Edits to a minibinder against a MipA/OmpV family protein

The target is a MipA/OmpV family protein from Enterobacterales.

Target sequence: MITRILSASLLLIAVTTQAKDLALGLDNEWQISPYRATRVDYFPFPLLTWTGDTFYIDGDEAGILAWKDEYNELKIKGLWFDRSYDRGDGNGWAMQQLNNRRTTMMAGVSYQRITPLGALFGQVAADTLGVSNGIMATLSWQALLPIEQLAVIPAFGLDWESARQNRYYYGVSDAESERSSLPAYNPTASLTPWIQMAFDYTFSPRWDGYASARVNFLDQTVTSSPMVDKSQSYVVDVGVNYHF

Starting binder: MKNFEDMSLEELKEKFFKFIRSSDFDFDFDDDELEDLFYLALRIARKLKIGSGRGGNIDLNLLIMILEKKLKEKGIDVTAEEFIEIFLEFLESL

The two are predicted to dock like this:
């Protein structure tokens, strides 16, 4: 709930961003989570993109450009972590006895290096809202292949998540186990490789549309959870942007 | 950029071709190459008004590097920054 309420943040940001450095978008996101639950979750998400000399907003994250030049970008940021489980969506009685798992806000640092082969990216972030008290880190690569109105954007990477992060999202507590008859489970840290393909198409001087798809290849500590019935998870985004 | 929002991409592209062909710039690009540069410059120009990011958006510095590579491949003695200044001048001329 809270992680999807960008309206109040957009109002504050709109007051401070009267300048011409603004884009507005609408993202439509479909997720196939690893949980034993409803097959597809849908999240419409308004996006605001703005960058000043020191501060920036980029969709689900915002922060400080601590160092930026032609090849290097160091950011200190807050970012939305969009993982959740709603017990009402659980498959079967046992899954419906488990507690909800909530989205959270994370804070962290990222570094990007532009190379002839593409952008190399690293990030470390930690939970700030006391939801998981977890840590995650990412290392990734992204390329850009412009073909007239179309841009093709392949990416791949690795996500590391701390044991505390996985315990919140994929662990089964003793209380939950007793209530549900699912075995108690205490996962370890995970390492999740992923691949992504994105496309961006220029419709007009101010409008573009995009689509992307990502596949995550889940770590054994995640797939061994009683809450999980898949070895892969998927995210698909389709959206549009208007550039002021 | 305000004046071009009513134009189609084809109309804007044709005006850009005329701008480049009629100017003092001695670019030896065929129409296909100039078309690629047009779309790349348009993407960069939109990003210059808006910060780069992760949310499905294209990275500005990566776009600039790709433009620089295309210019170098043709032996053109113009940097990506200079080419973008020319493109922005074109947009203002509309």

All structures and binding outcomes here are computational estimates, and none has been measured.

Trial 1 makes the binder edits Phe4→Tyr and Ile66→Val, and computed binding holds steady. Tyr4 keeps the loop's contact with target Pro205, and the shorter Val66, in helix 3, still reaches target Leu144 and Pro146. The starting binder remains the parent sequence, which is replaced only when a trial ranks higher.

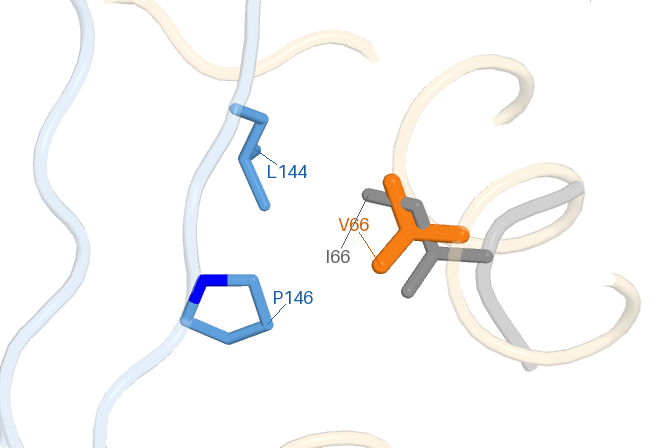
Ile66→Val beside target Leu144 and Pro146, with the old side chain gray, the new one orange and target residues blue. Dashes in these pictures mark polar contacts in a single prediction; the discussion ignores those that don't recur across predictions.

Trial 2 pairs Gly51→Asn with Lys69→Tyr and ranks level with the parent sequence. The binder repositions, and loop position 51, which only grazed the target, now meets its Tyr210. Position 69 loses a faint contact with target Pro116.

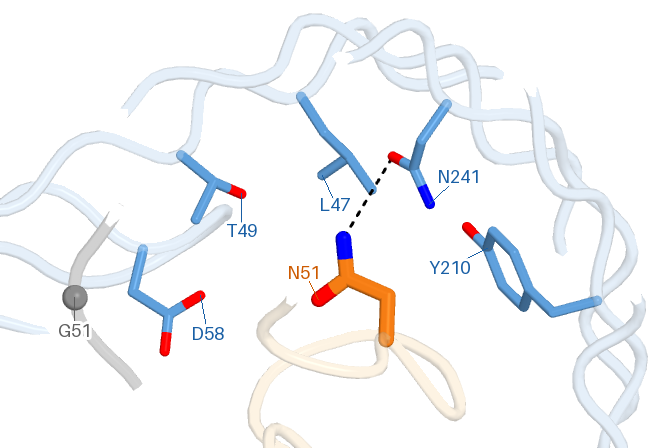
Gly51→Asn near target Thr49 and Tyr210, with the old binder overlaid on the new pose.

In trial 3, Met1→His and Tyr39→Lys are predicted to diminish binding sharply. The binder can no longer be placed reliably, so its new contacts are unknown. Met1 had no lasting contact, whereas Tyr39 in helix 2 lay against target Glu148 and Gln149, making the lost ring the likelier cause.

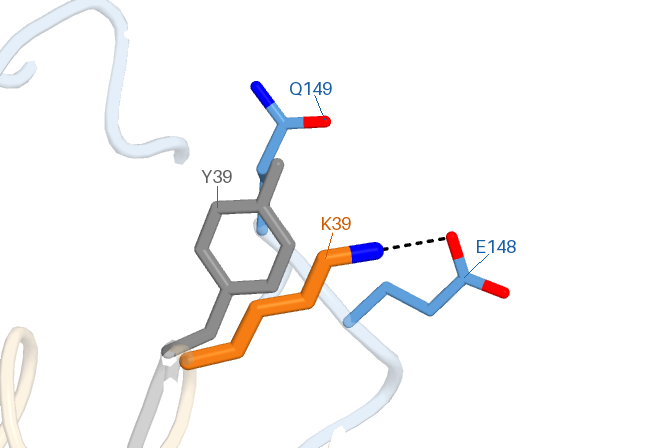
Tyr39→Lys with target Glu148 and Gln149.

Trial 4 tries Arg43→Met and Arg46→Lys in helix 2, with no clear change in predicted binding. Met43 rests on target Gln149 but gives up arginine's backbone hydrogen bonds and its salt bridge to target Asp200. Lys46 may compensate, trading a hydrogen bond to target Thr202 for bonds to the Ser204 and Pro205 backbone and a salt bridge to Asp208.

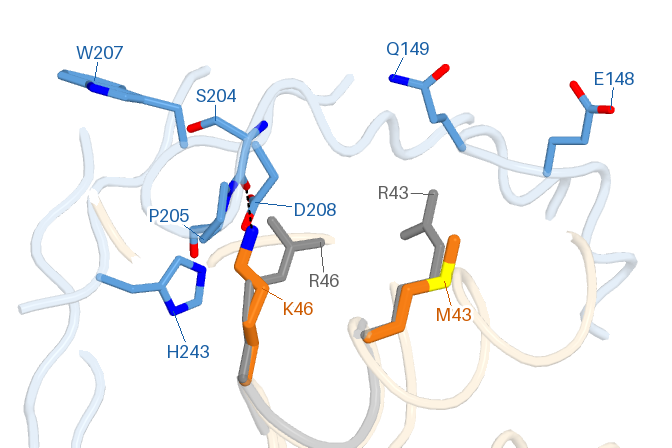
Arg46→Lys and Arg43→Met near target Gln149, Ser204, Pro205 and Asp208.

With Leu9→Tyr and Lys49→Leu in trial 5, computed binding goes down steeply. In helix 1, Tyr9 gains a backbone hydrogen bond to target Phe203 but loses leucine's contacts with Ser204 and Pro205. Leu49 drops the loop's light contact around target Asp21, and the binder moves. Either edit could be responsible.

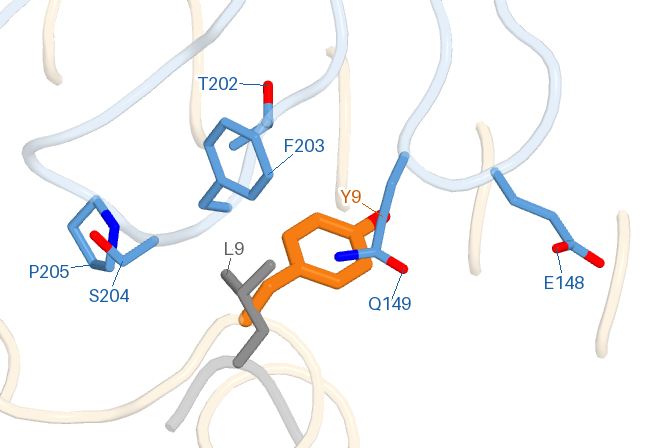
Leu9→Tyr beside target Gln149 and Thr202 through Pro205.

Trial 6 introduces Lys49→Arg and Gly53→Arg, which are expected neither to help nor to hurt. In an altered pose, Arg49 hydrogen-bonds to the backbone of target Lys20, and Arg53 forms salt bridges with target Glu29 and Asp82. The contacts do not explain why these additions bring no gain.

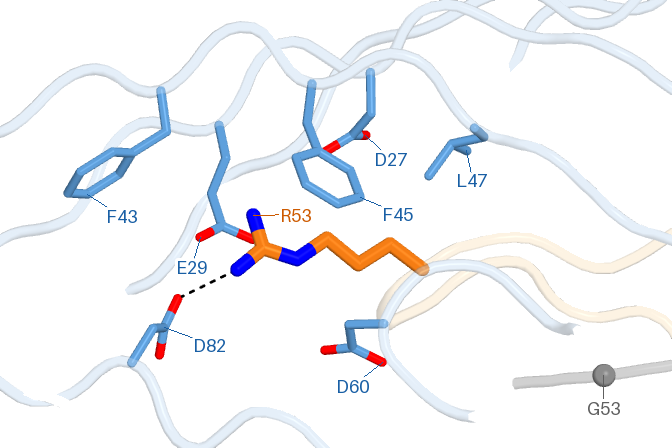
Gly53→Arg near target Glu29, Phe45 and Asp82, with the old binder overlaid on the new pose.

Trial 7 combines Arg43→Met with Asp59→Asn, and the ranking is essentially unchanged. Met43 only skims the target. In helix 3, Asn59 keeps the hydrogen bond to target Gln112 while removing a negative charge near target Glu73, so a loss and a gain may cancel.

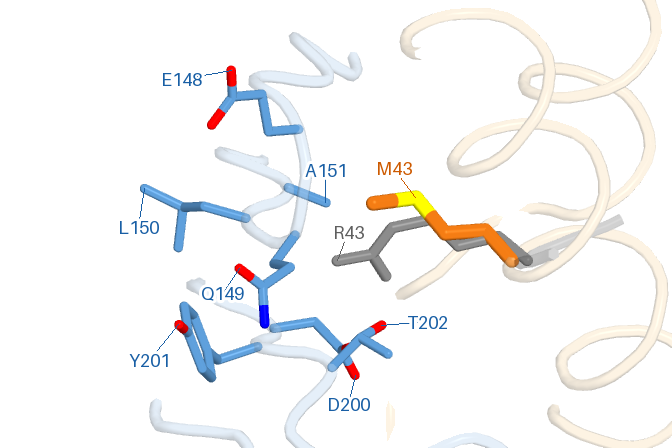
Arg43→Met near target Gln149, Ala151 and Asp200.

Phe4→Tyr and Asp59→Glu, in trial 8, leave predicted binding where it was. Tyr4 again sits against target Pro205. The longer acid is no longer close to target Glu73 but also loses the Gln112 hydrogen bond, and the binder settles differently.

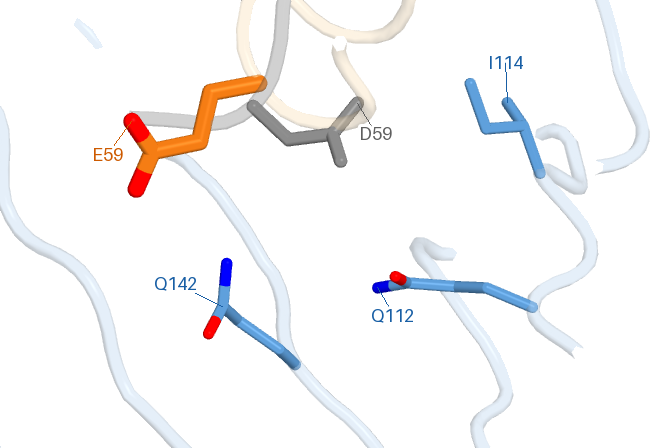
Asp59→Glu near target Gln112, Ile114 and Gln142.

Trial 9 makes Leu40→Met and Leu62→Thr, and the design ranks alongside the parent sequence. In helix 3, Leu62 covered target Ile114, Gly118, Ala143 and Leu144, of which the small threonine retains only Leu144. As the binder moves, Met40 in helix 2 makes firmer contact with target Pro146, perhaps offsetting the loss.

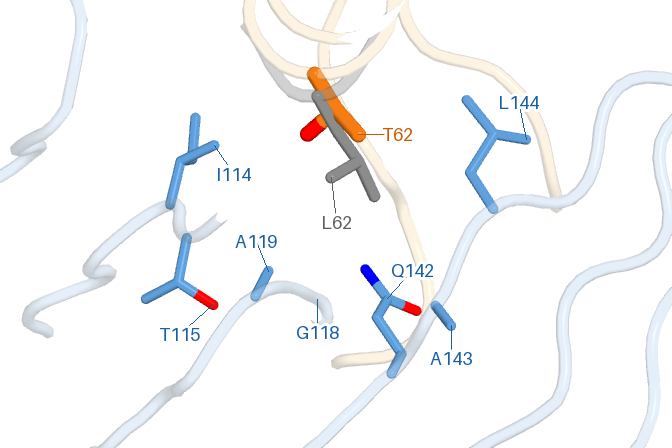
Leu62→Thr among target Ile114, Gly118, Ala143 and Leu144.

In trial 10, Gly51→Leu and Leu62→Phe are predicted to destabilize the complex. Leu51 hardly engages the target, while Phe62 keeps leucine's partners and adds target Ala119. The contacts offer no clear cause, though the ring may crowd this patch or leucine may suit the loop poorly.

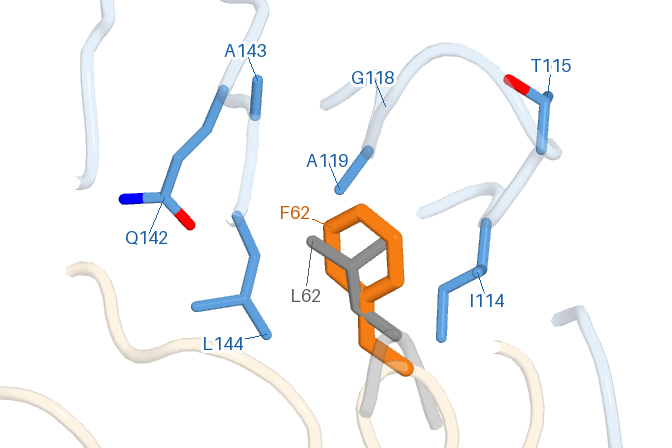
Leu62→Phe among target Ile114, Gly118, Ala119 and Leu144.

Trial 11 joins Arg43→Met to Ile58→Leu, with little effect on computed binding. Met43 again lacks the salt bridge, and Leu58 in helix 3 stays by target Asp200 but leaves Leu144 and Ile153. Neither lost interaction appears essential.

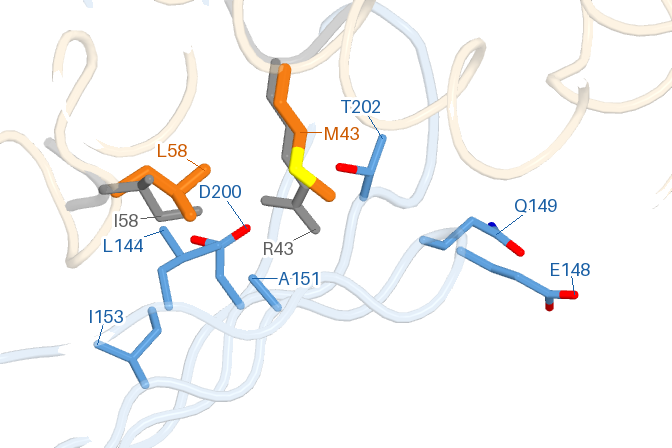
Arg43→Met and Ile58→Leu near target Leu144, Gln149, Ile153 and Asp200.

The edits in trial 12, Tyr39→Trp and Gly53→Asp, are expected to hurt. Trp39 retains contact with target Glu148 and Gln149, while Asp53 finds no stable partner. The added acid may be unwelcome near target Asp58, which glycine brushed, but a poorer fit of the larger ring is also possible.

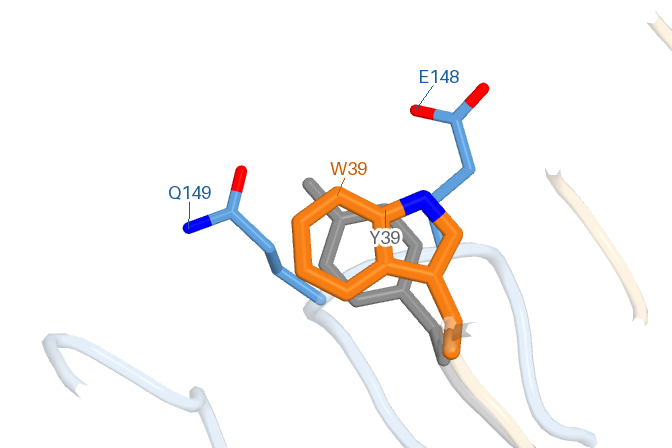
Tyr39→Trp against target Glu148 and Gln149.

Trial 13 tests Leu9→Tyr with Ile58→His, and computed binding stays flat. The binder shifts, Tyr9 repeats its trial 5 contacts, and His58 disengages from the target. Since tyrosine is tolerated here, the trial 5 drop more likely stems from Lys49→Leu or from that combination.

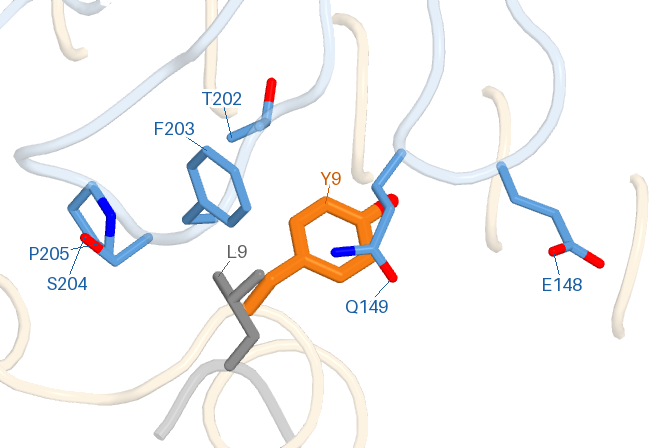
Leu9→Tyr beside target Gln149, Thr202 and Phe203.

Trial 14, with Arg43→Phe and Lys69→Tyr, ranks lower. Phe43 lies along target Gln149, Leu150 and Ala151 without arginine's polar bonds, and Tyr69 stays off the target. Both Tyr69 and Met43 appeared in neutral trials, so the rigid ring at 43 is a likelier culprit than lost charge alone.

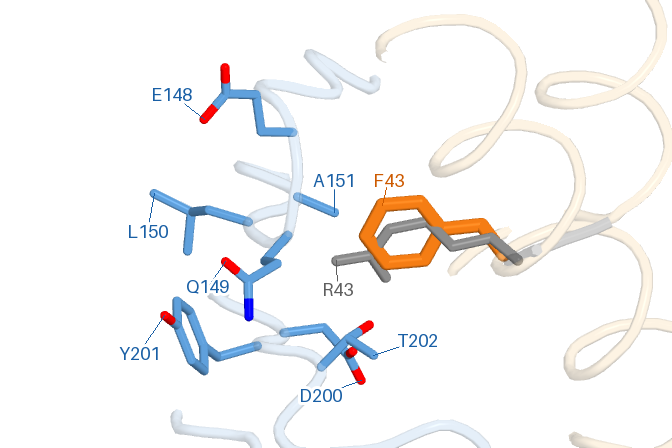
Arg43→Phe near target Gln149, Leu150, Ala151 and Asp200.

In trial 15, Glu5→Lys and Asp59→Asn are predicted to boost binding. Lys5, in the opening loop, gives up the salt bridge to target Arg206, but binder Asp6 takes it over. The lysine lies along target Pro205, Arg206 and Phe244 and hydrogen-bonds to the backbone of Phe244, where a terminal carboxylate could favor its charge. Asn59 again keeps the Gln112 bond without repelling target Glu73. Both may contribute, and both enter the parent sequence.

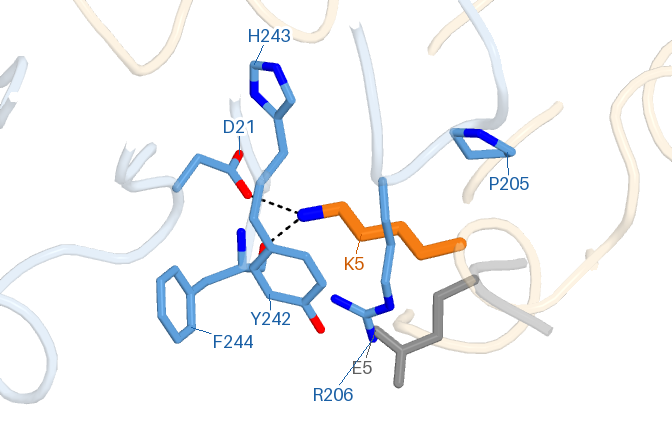
Glu5→Lys beside target Pro205, Arg206 and Phe244.

Trial 16 adds Glu35→Thr and Asn59→Gln, and computed binding goes up. In helix 2, Thr35 rests against target Glu148, replacing an acid that probably repelled it. The longer Gln59 exchanges the Gln112 hydrogen bond for contact with target Leu144 and Ile153. Their separate effects are unknown, and both are carried into the parent sequence.

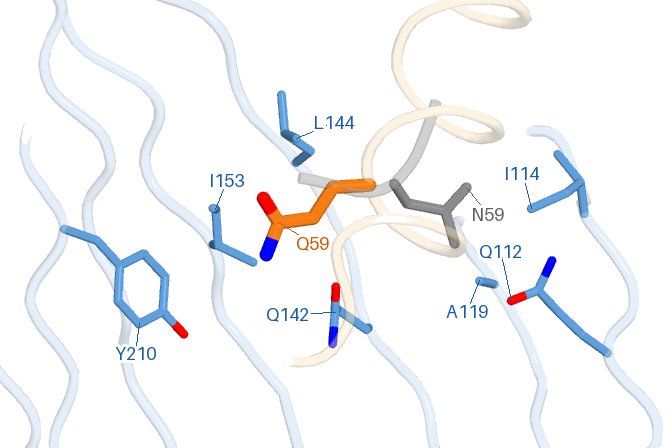
Asn59→Gln near target Gln112, Leu144 and Ile153.

Trial 17 applies Asn61→Ala and Leu63→Lys in helix 3 and ranks far lower. Ala61 still touches target Ile114 but cannot keep the hydrogen bond to target Lys68. Lys63 largely leaves target Leu144, a nonpolar partner better suited to leucine, and the binder moves. Either loss could matter, and neither edit is kept.

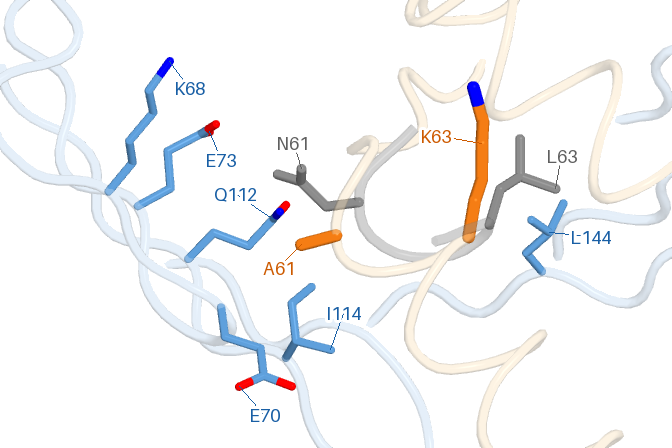
Asn61→Ala and Leu63→Lys near target Lys68, Ile114 and Leu144.

The best design comes from trial 16 and carries Glu5→Lys, Glu35→Thr and Asp59→Gln. It ranks far higher than the start, with a confidently predicted interface.

Final binder: MKNFKDMSLEELKEKFFKFIRSSDFDFDFDDDELTDLFYLALRIARKLKIGSGRGGNIQLNLLIMILEKKLKEKGIDVTAEEFIEIFLEFLESL

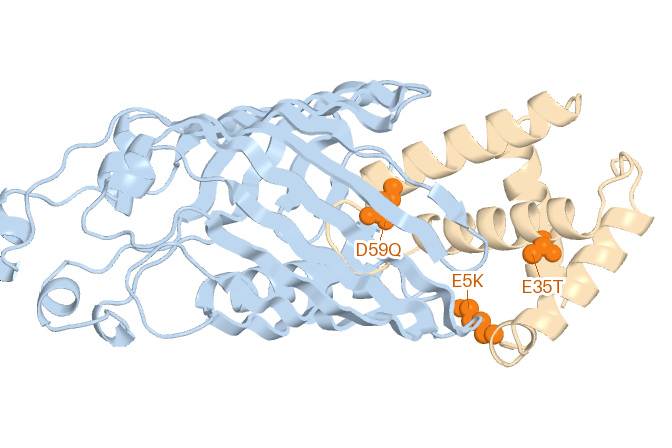
The final complex, with the target pale blue, the binder pale orange and side chains that differ from the start as orange spheres.

The predictions favor a binder that covers the target's nonpolar patches and keeps acids away from its acidic residues, although paired edits leave individual credit uncertain. Binder Leu62, Leu63, Met65 and Ile66 cover the area around target Ile114, Leu144 and Pro146, with Asn61 bonding to target Lys68. Leu9 and Tyr39 hold the region around target Gln149, while Lys5 and Asp6 engage the target's Phe244 and Arg206. Neutral polar side chains are favored at binder positions 35 and 59. Basic residues at 43, 46 and 49 pair with target Asp200, Asp208 and Asp21, though 43 also tolerates methionine.

The predictions argue for caution with larger rings at 43 and 62, replacement of Tyr39 or Asn61, lysine at 63, leucine at 49 or 51, and an acid at 53, each of which appears only in a lower-ranking pair.